# Substitutions in a nanobody against a Blautia DUF3848 protein

## The target and the starting design

The target is a DUF3848 domain-containing protein from Blautia, and the sequence used here may represent a single domain of it.

Target sequence: MGVKQDYLMRMINDIVRGLALVLTGKKEVRYELPQEQERTEEENLYARILEMADRGEINEAENILLGDFPENTPDYGIMVADFYQHLDEFDDDFLEEHDYSREEILEGLESLAEEYGLTES

The binding site comprises a helical face running from R10 to V22, the following loop with G25, K27 and E28, and the C-terminal stretch from Y116 to S121. The helix presents charged residues, notably D14 and R17, alongside the nonpolar M11, I15, L21 and V22.

The binder is a nanobody (VHH), numbered sequentially along the chain rather than by an antibody convention.

Starting sequence: EVQLVESGGGLVQPGGSLTLSCAASGSNFSNLIMAWYRQAPGKKRELVAGITPLDLRVYMDSVKGRFTISRDNAKNSVYLQMNSLRAEDTAVYYCAADDVDDPDADYWGQGTLVTVSS

A model of the two together, with the target as the first chain:
């Protein structure tokens, strides 16, 4: 019943931890937005992307982050990992209600992991 | 509670090989994220290689193709095979572990010295 979803969540957490190691040299992703008054334009955009996901506009938020985000954004890889970690906190019903899935979280993280050279061998 | 003990450090010539071992004592080794860090004199500690519970492996760029991390859950051990060693690899190497079920847990070994010198 929940065995497939438990395994999927374990795979997601496993990749997030591997990404934290390669991107930061630490055991967890720690991306924190500055206070609103101290944010760059890129950080303001990311804050809006997270608000979109919280409202259920998950595919739209993902498309902006992956496809329309400013080039040369500092710590972009960490930001993308943080985004998928944020999505993973939603329950399955919320994801499905908004035309998304936990499998798509895993696919996004696998793509990021490949970009940063994580290997299974 | 987990205790980590490293072994296998020593003096080796450039181009040589060493295998570092880290034995963990404590329960639930298969849930640990295991990693090797190193610290050279006057430098910050840096990640060398890591291995997740599901066998996802990461390496710093300068060691890719030369170092291999592996784990043996039956022996509660993690290994670092170091080949084609260079002087720049000289450092104290630390085994570290993180429990995926306890984010506040942070376990470190005492370190083992690797010296690469003619």

Its CDR2 loop lies against the target's helix and C-terminal tail, CDR1 meets R17, and CDR3 reaches R17 and K27. The binder's framework adds Y37 and L47, which both contact target G25. All structures and effects on binding described here are computed, and so are plausible estimates rather than measurements. Each trial makes one or more substitutions in the incumbent, the best binder design so far, and is judged against it.

## Trial 1: R57I

R57I, in CDR2, is predicted to be neutral. The arginine pairs its backbone with that of target T119, rests against S121 and hydrogen-bonds to the S121 backbone. Isoleucine keeps the pairing and the packing, trading the bond to S121 for another to T119. A positive charge therefore seems unnecessary here. The starting design remains the incumbent.

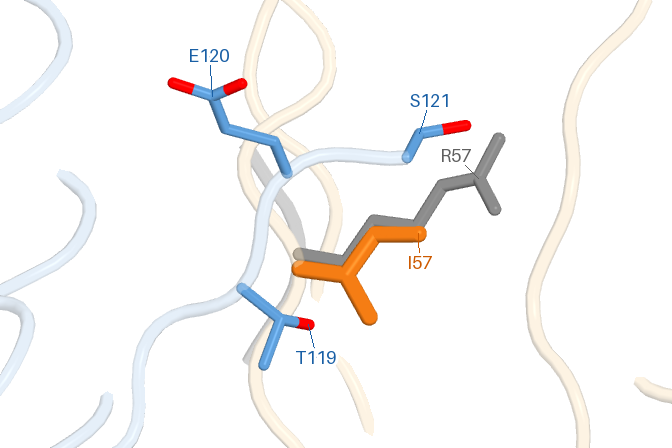
R57I beside target T119, E120 and S121, with the old side chain in gray, the new one in orange and the target's residues in blue. These views use one predicted model apiece and draw its polar contacts as dashes; some don't hold up in repeat predictions, and the text doesn't count them.

## Trial 2: L32F

With L32F in CDR1, predicted affinity is essentially unchanged. Neither leucine nor phenylalanine makes a lasting contact with the target, so the larger ring presumably has nothing to engage. The substitution is not kept.

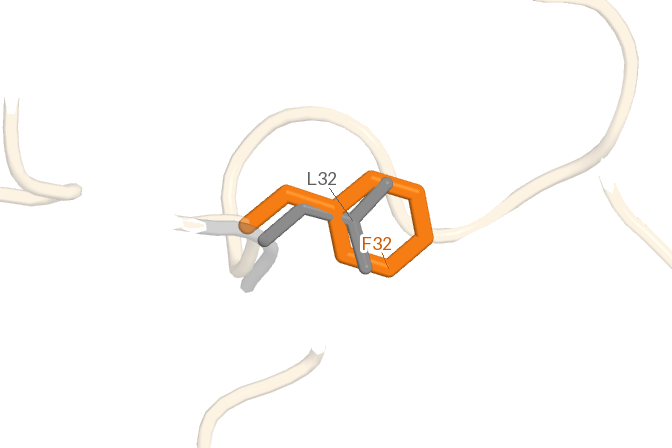
L32F, with no target residue near enough to be drawn.

## Trial 3: Y107F

The CDR3 substitution Y107F is also predicted to be neutral and is set aside. The tyrosine only grazes target K27, and phenylalanine has no persistent contact, which suggests that the hydroxyl contributes little.

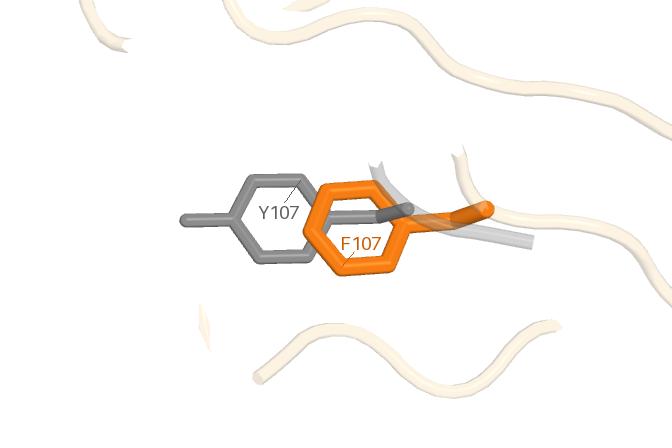
Y107F, with no target residue within drawing distance.

## Trial 4: G50D, T52L and L54Y

Together, G50D, T52L and L54Y in CDR2 are predicted to be strongly deleterious. In the incumbent, G50 lies at the edge of contact with target L21, T52 hydrogen-bonds to D14, and L54 covers M11 and D14 while its backbone also bonds to D14. The variant cannot be placed reliably on the target and is discarded. Added bulk and the lost threonine hydroxyl are plausible causes, but the effects cannot be separated.

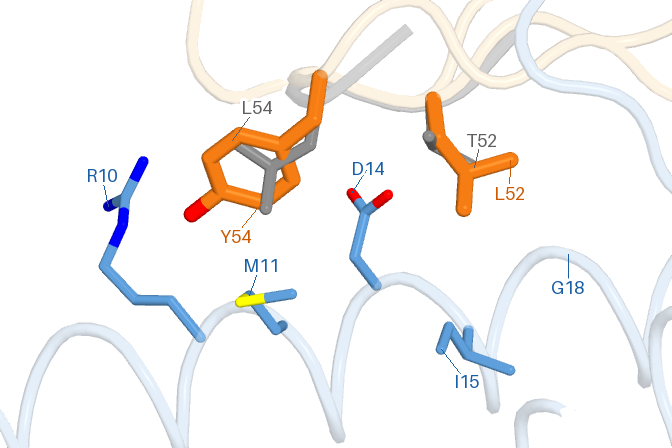
L54Y and T52L laid onto the earlier design's pose, near target R10, M11, D14, I15 and G18.

## Trial 5: R57K

R57K leaves predicted affinity about where it was. Lysine preserves the charge, the backbone pairing with target T119, and both polar and packing contact with S121. A backbone hydrogen bond appears between binder A105 and target K27, without evident benefit, and the incumbent stands.

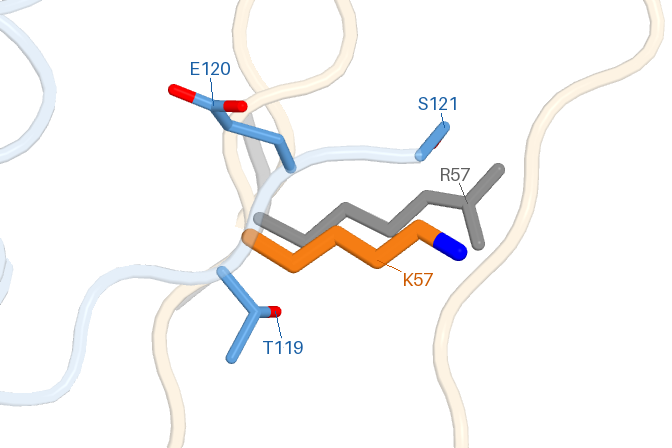
R57K alongside target T119, E120 and S121.

## Trial 6: T52R

The T52R variant is predicted to bind far worse and is rejected. Threonine sits against target D14 and hydrogen-bonds to it, whereas the arginine variant has no dependable bound arrangement. Although arginine could in principle form a salt bridge with aspartate, it is probably too long for a space that suits a short hydroxyl-bearing side chain.

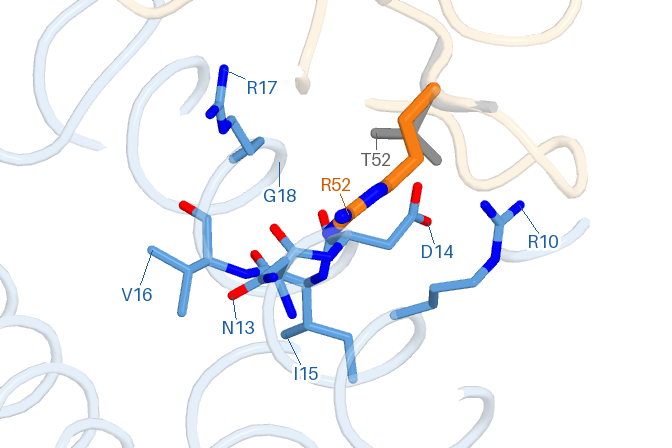
T52R superimposed on the earlier design's pose, with target R10 and N13 through G18.

## Trial 7: L54I

Predicted affinity is much lower with L54I, so leucine stays. Its packing against target M11 and D14 and its backbone bond to D14 cannot be traced in the variant, whose placement is uncertain. The two side chains are equal in size and similarly hydrophobic, which points to shape: isoleucine branches at the β-carbon, where it may crowd the backbone's approach to D14.

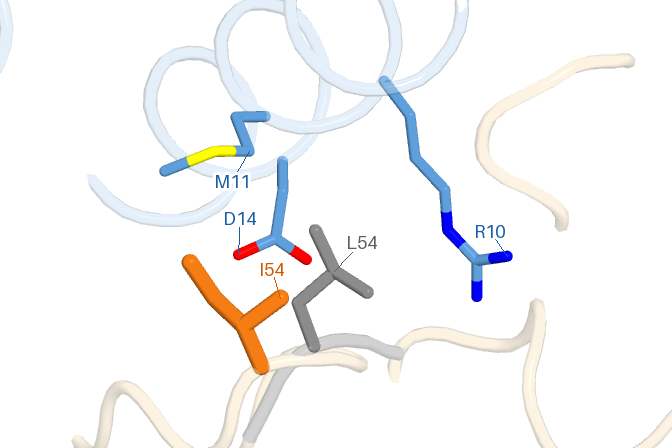
L54I next to target R10, M11 and D14.

## Trial 8: R57L

R57L is predicted to be beneficial, and the variant becomes the incumbent. Leucine retains the backbone pairing with target T119 and the packing against S121, though not arginine's hydrogen bond to that residue. In CDR3, binder D102 and A105 gain backbone hydrogen bonds to target K27. Since isoleucine is neutral here, removing the charge is not a sufficient explanation. Leucine's shape may suit the tail better, but the local contacts do not show how.

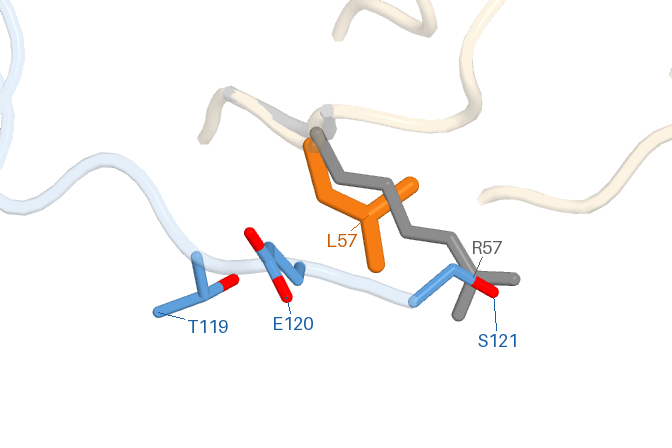
R57L beside target T119, E120 and S121.

## Trial 9: I33W, L54Q and D98Y

Combining I33W, L54Q and D98Y, one in each CDR, lowers predicted affinity sharply. In the incumbent, I33 leans on target R17, L54 on R10, M11 and D14, and D98 on K27. The variant yields no trustworthy complex and is dropped. It introduces bulky aromatic rings and makes a nonpolar contact polar, and any of these changes could be responsible.

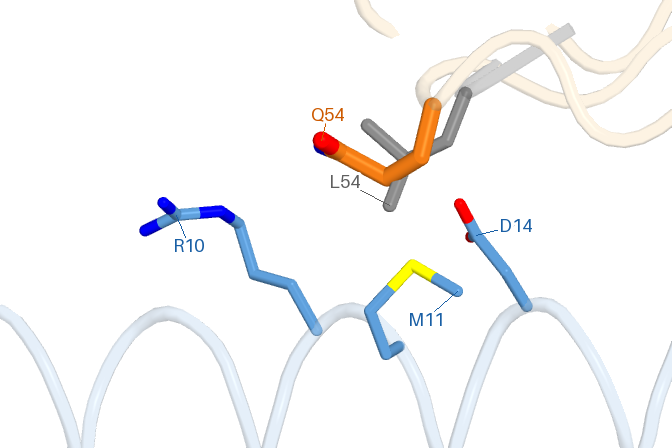
L54Q with target R10, M11 and D14.

## Trial 10: T52Y, L54Y and V58T

The CDR2 combination of T52Y, L54Y and V58T is predicted to bind far worse and is not retained. Besides enlarging the residues that meet target D14, it alters V58, which nestles among target G18, L21, V22 and L118. Threonine resembles valine in shape but would bring a hydroxyl into this nonpolar patch. With no reliable model of the complex, both crowding and hydroxyl burial remain conjectures.

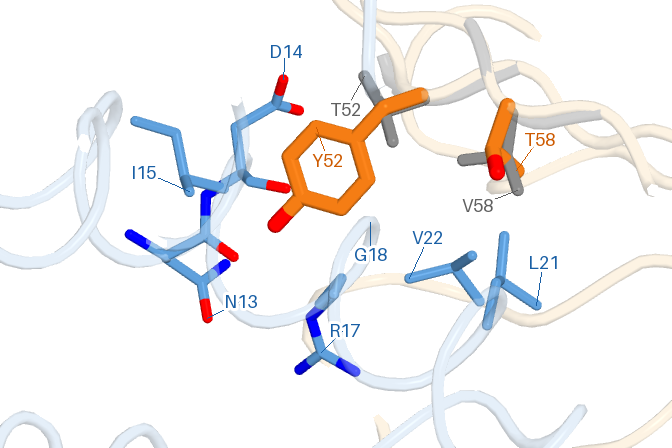
V58T and T52Y laid onto the earlier design's pose, among target residues including D14, G18, L21 and V22.

## Trial 11: L54T

L54T is predicted to be strongly deleterious and is discarded. Leucine spans target R10, M11 and D14, while the threonine variant finds no well-defined position on the target. Threonine is shorter and more polar, and it shares isoleucine's β-branch, strengthening the inference that branching next to the backbone is poorly tolerated here.

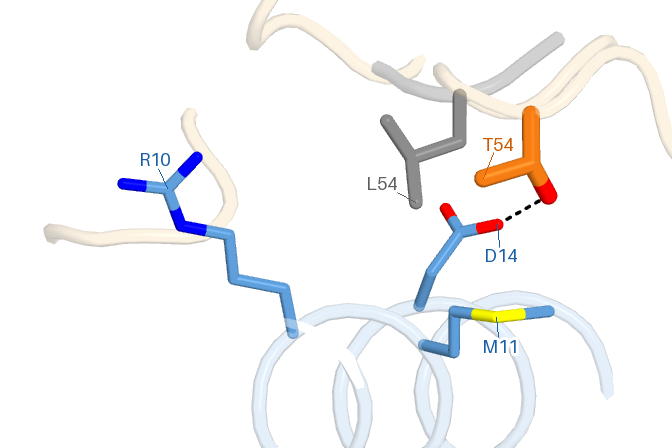
L54T near target R10, M11 and D14.

## Trial 12: L56T

With L56T in CDR2, predicted affinity is lower, and the incumbent is unchanged. Leucine bridges target I15 on the helix and L118 on the tail. Threonine keeps the L118 contact and gains a hydrogen bond to D14, but no longer reaches I15. The new bond, which must compete with water, apparently does not repay the lost hydrophobic packing.

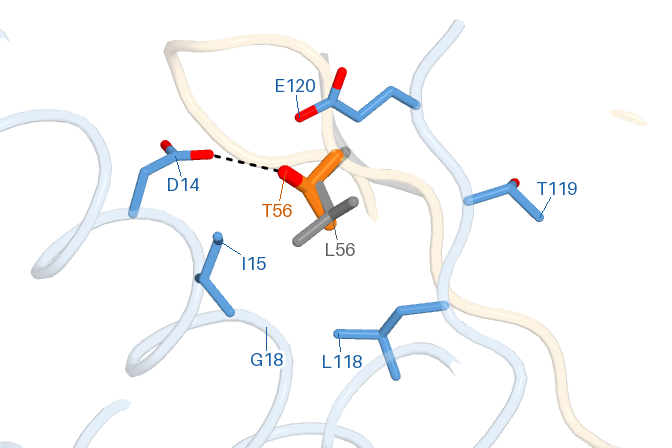
L56T among target D14, I15, G18, L118, T119 and E120.

## Trial 13: D55G, V100P and P103Y

The variant carrying D55G in CDR2 with V100P and P103Y in CDR3 is predicted to bind better, and all three substitutions pass into the incumbent. G55 keeps the aspartate's backbone pairing with target S121 and adds a further backbone hydrogen bond to it. P100 rests on target R17 as valine does, but without valine's backbone bond. Y103 preserves the backbone bond to target K27 and newly contacts E28 through both packing and a hydrogen bond.

Elsewhere, the backbones of binder N31 and D98 gain bonds to target R17, and binder Y37 loses its bond to G25. Glycine may ease the CDR2 turn, proline may stiffen CDR3, and tyrosine extends the interface, but no single substitution can be credited.

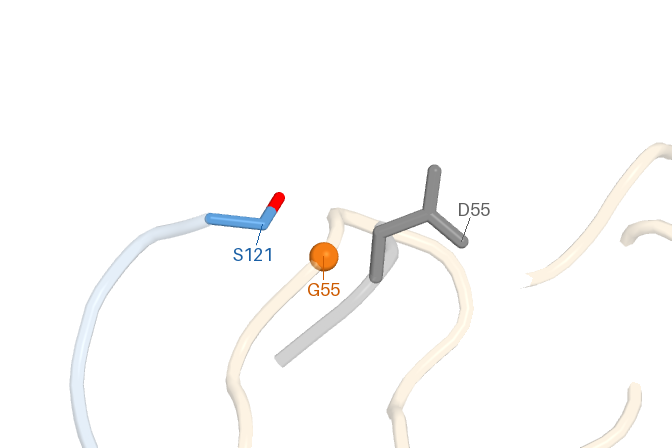
D55G beside target S121.

## Trial 14: T52R, L54Y and P100Y

Predicted affinity falls steeply with T52R, L54Y and P100Y, and the set is rejected. The replaced residues supply the incumbent's hydrogen bonds to target D14 and packing against R10, M11 and R17. The variant's orientation is too uncertain for new contacts to be assigned. T52R is highly unfavorable alone and could suffice, so little can be concluded about either tyrosine.

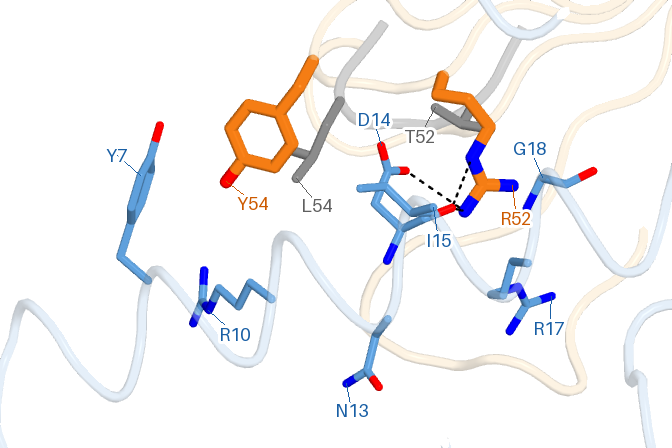
T52R and L54Y with target residues including Y7, R10, D14 and R17.

## Trial 15: L54F

L54F is predicted to be deleterious and is not adopted. Phenylalanine maintains leucine's contacts with target R10, M11 and D14, including the backbone bond, and also reaches Y7. However, binder N31, D98 and P100 lose contacts with target R17. Lacking a β-branch, phenylalanine seems to be accommodated more readily than isoleucine or threonine, but its ring may shift the binder at the expense of the other loops.

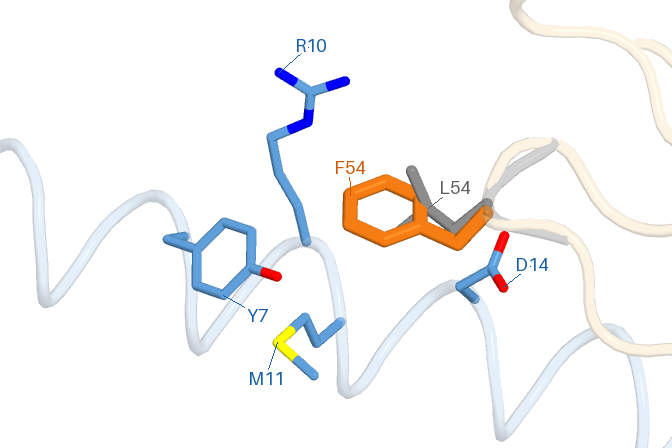
L54F against target Y7, R10, M11 and D14.

## Trial 16: D98L

Predicted affinity is higher with D98L in CDR3, which is carried into the incumbent. The aspartate forms a salt bridge with target K27 and a backbone bond to R17. Leucine gives up both and keeps only the packing against K27. Binder Y37 regains its bond to the backbone of target G25, L47 settles against G25, and L57 against T119, while N31 loses its bond to R17.

Leucine plausibly suits the hydrocarbon stem of the lysine. In a loop already rich in aspartate, this charge may also cost more to bury than its salt bridge returns.

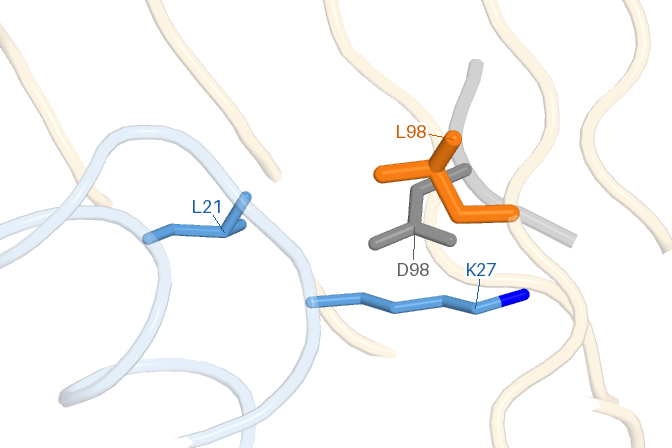
D98L with target L21 and K27.

## Trial 17: L57A

The L57A variant is predicted to bind worse, so leucine is retained. Backbone pairing with target T119 survives, but leucine's packing along T119, E120 and S121 disappears, as does a bond from binder G55 to S121. New contacts from binder L56 to T119 and from the I69 backbone to S121 apparently do not compensate. A methyl group is probably too small to support the tail.

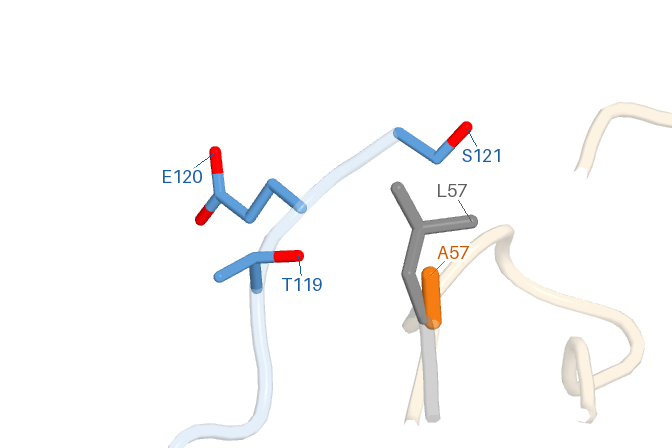
L57A alongside target T119, E120 and S121.

## Trial 18: D99E

D99E in CDR3 is predicted to be neutral and is not kept. Either residue bonds to target K27 through its backbone, so side-chain length may matter little. The surrounding contacts rearrange: binder D101 gains a backbone bond to K27 as D102 and Y103 lose theirs, P100 leaves target R17, and D102 forms a salt bridge with R17 and touches E28. These changes appear to cancel.

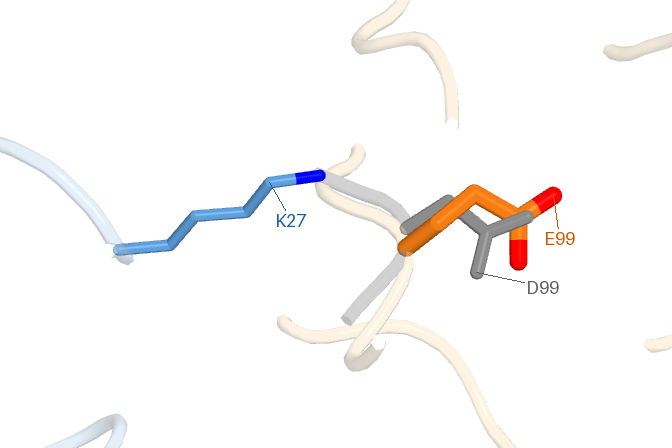
D99E next to target K27.

## Trial 19: I33Y

I33Y in CDR1 is predicted to be strongly deleterious and is rejected. Isoleucine contacts only target R17, whereas tyrosine also lies against D14 and hydrogen-bonds to the backbones of N13 and D14. Binder L56 gains contact with target E120 and Y103 with R17, but packing is lost between L47 and G25, L56 and L118, and L57 and T119. The larger ring may lever the binder out of its seat, so that a locally richer set of contacts makes a poorer interface.

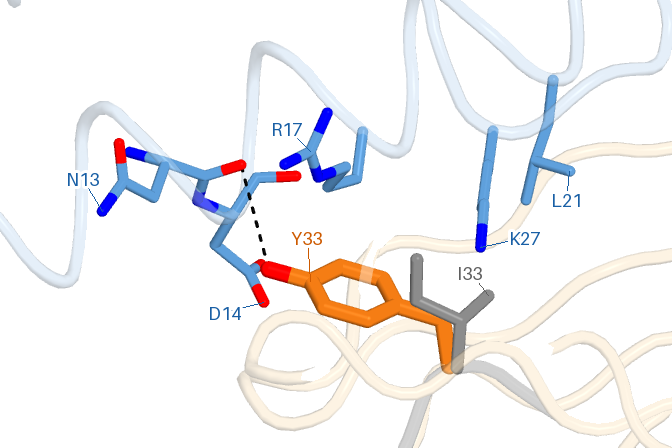
I33Y among target N13, D14, R17, L21 and K27.

## The final design: D55G, R57L, D98L, V100P and P103Y

The best design overall is the incumbent established in trial 16. It is predicted to bind far better than the starting design, and its interface is modelled with confidence.

Final sequence: EVQLVESGGGLVQPGGSLTLSCAASGSNFSNLIMAWYRQAPGKKRELVAGITPLGLLVYMDSVKGRFTISRDNAKNSVYLQMNSLRAEDTAVYYCAALDPDDYDADYWGQGTLVTVSS

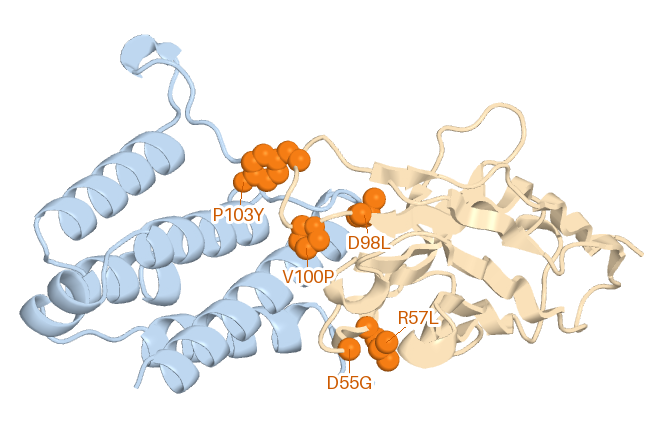
The whole final complex, with the target in pale blue, the binder in pale orange and the side chains that differ from the start as orange spheres.

## What the predictions favor at this site

Against the target's helix, the predictions favor a closely fitted CDR2. Binder T52 offers a small hydrogen-bonding side chain to target D14, and L54 covers R10, M11 and D14. Nonpolar L56 and V58 join the helix's hydrophobic patch to target L118. Along the tail, position 57 pairs its backbone with T119, and leucine is the best side chain tried there.

Around target R17 and K27, the favored design has a compact I33, a nonpolar L98 and a CDR3 that surrounds K27 with backbone hydrogen bonds and a salt bridge from D106. Framework Y37 and L47 hold the neighboring target G25. Binder G55, P100 and Y103 are supported only as a group, while the conservative changes tried at 32, 99 and 107 make little predicted difference.

The predictions argue against arginine at 52, β-branched residues or phenylalanine at 54, tyrosine at 33, threonine at 56 and alanine at 57. More generally, they favor preserving shape and nonpolar packing across the whole site over adding a hydrogen bond at their expense.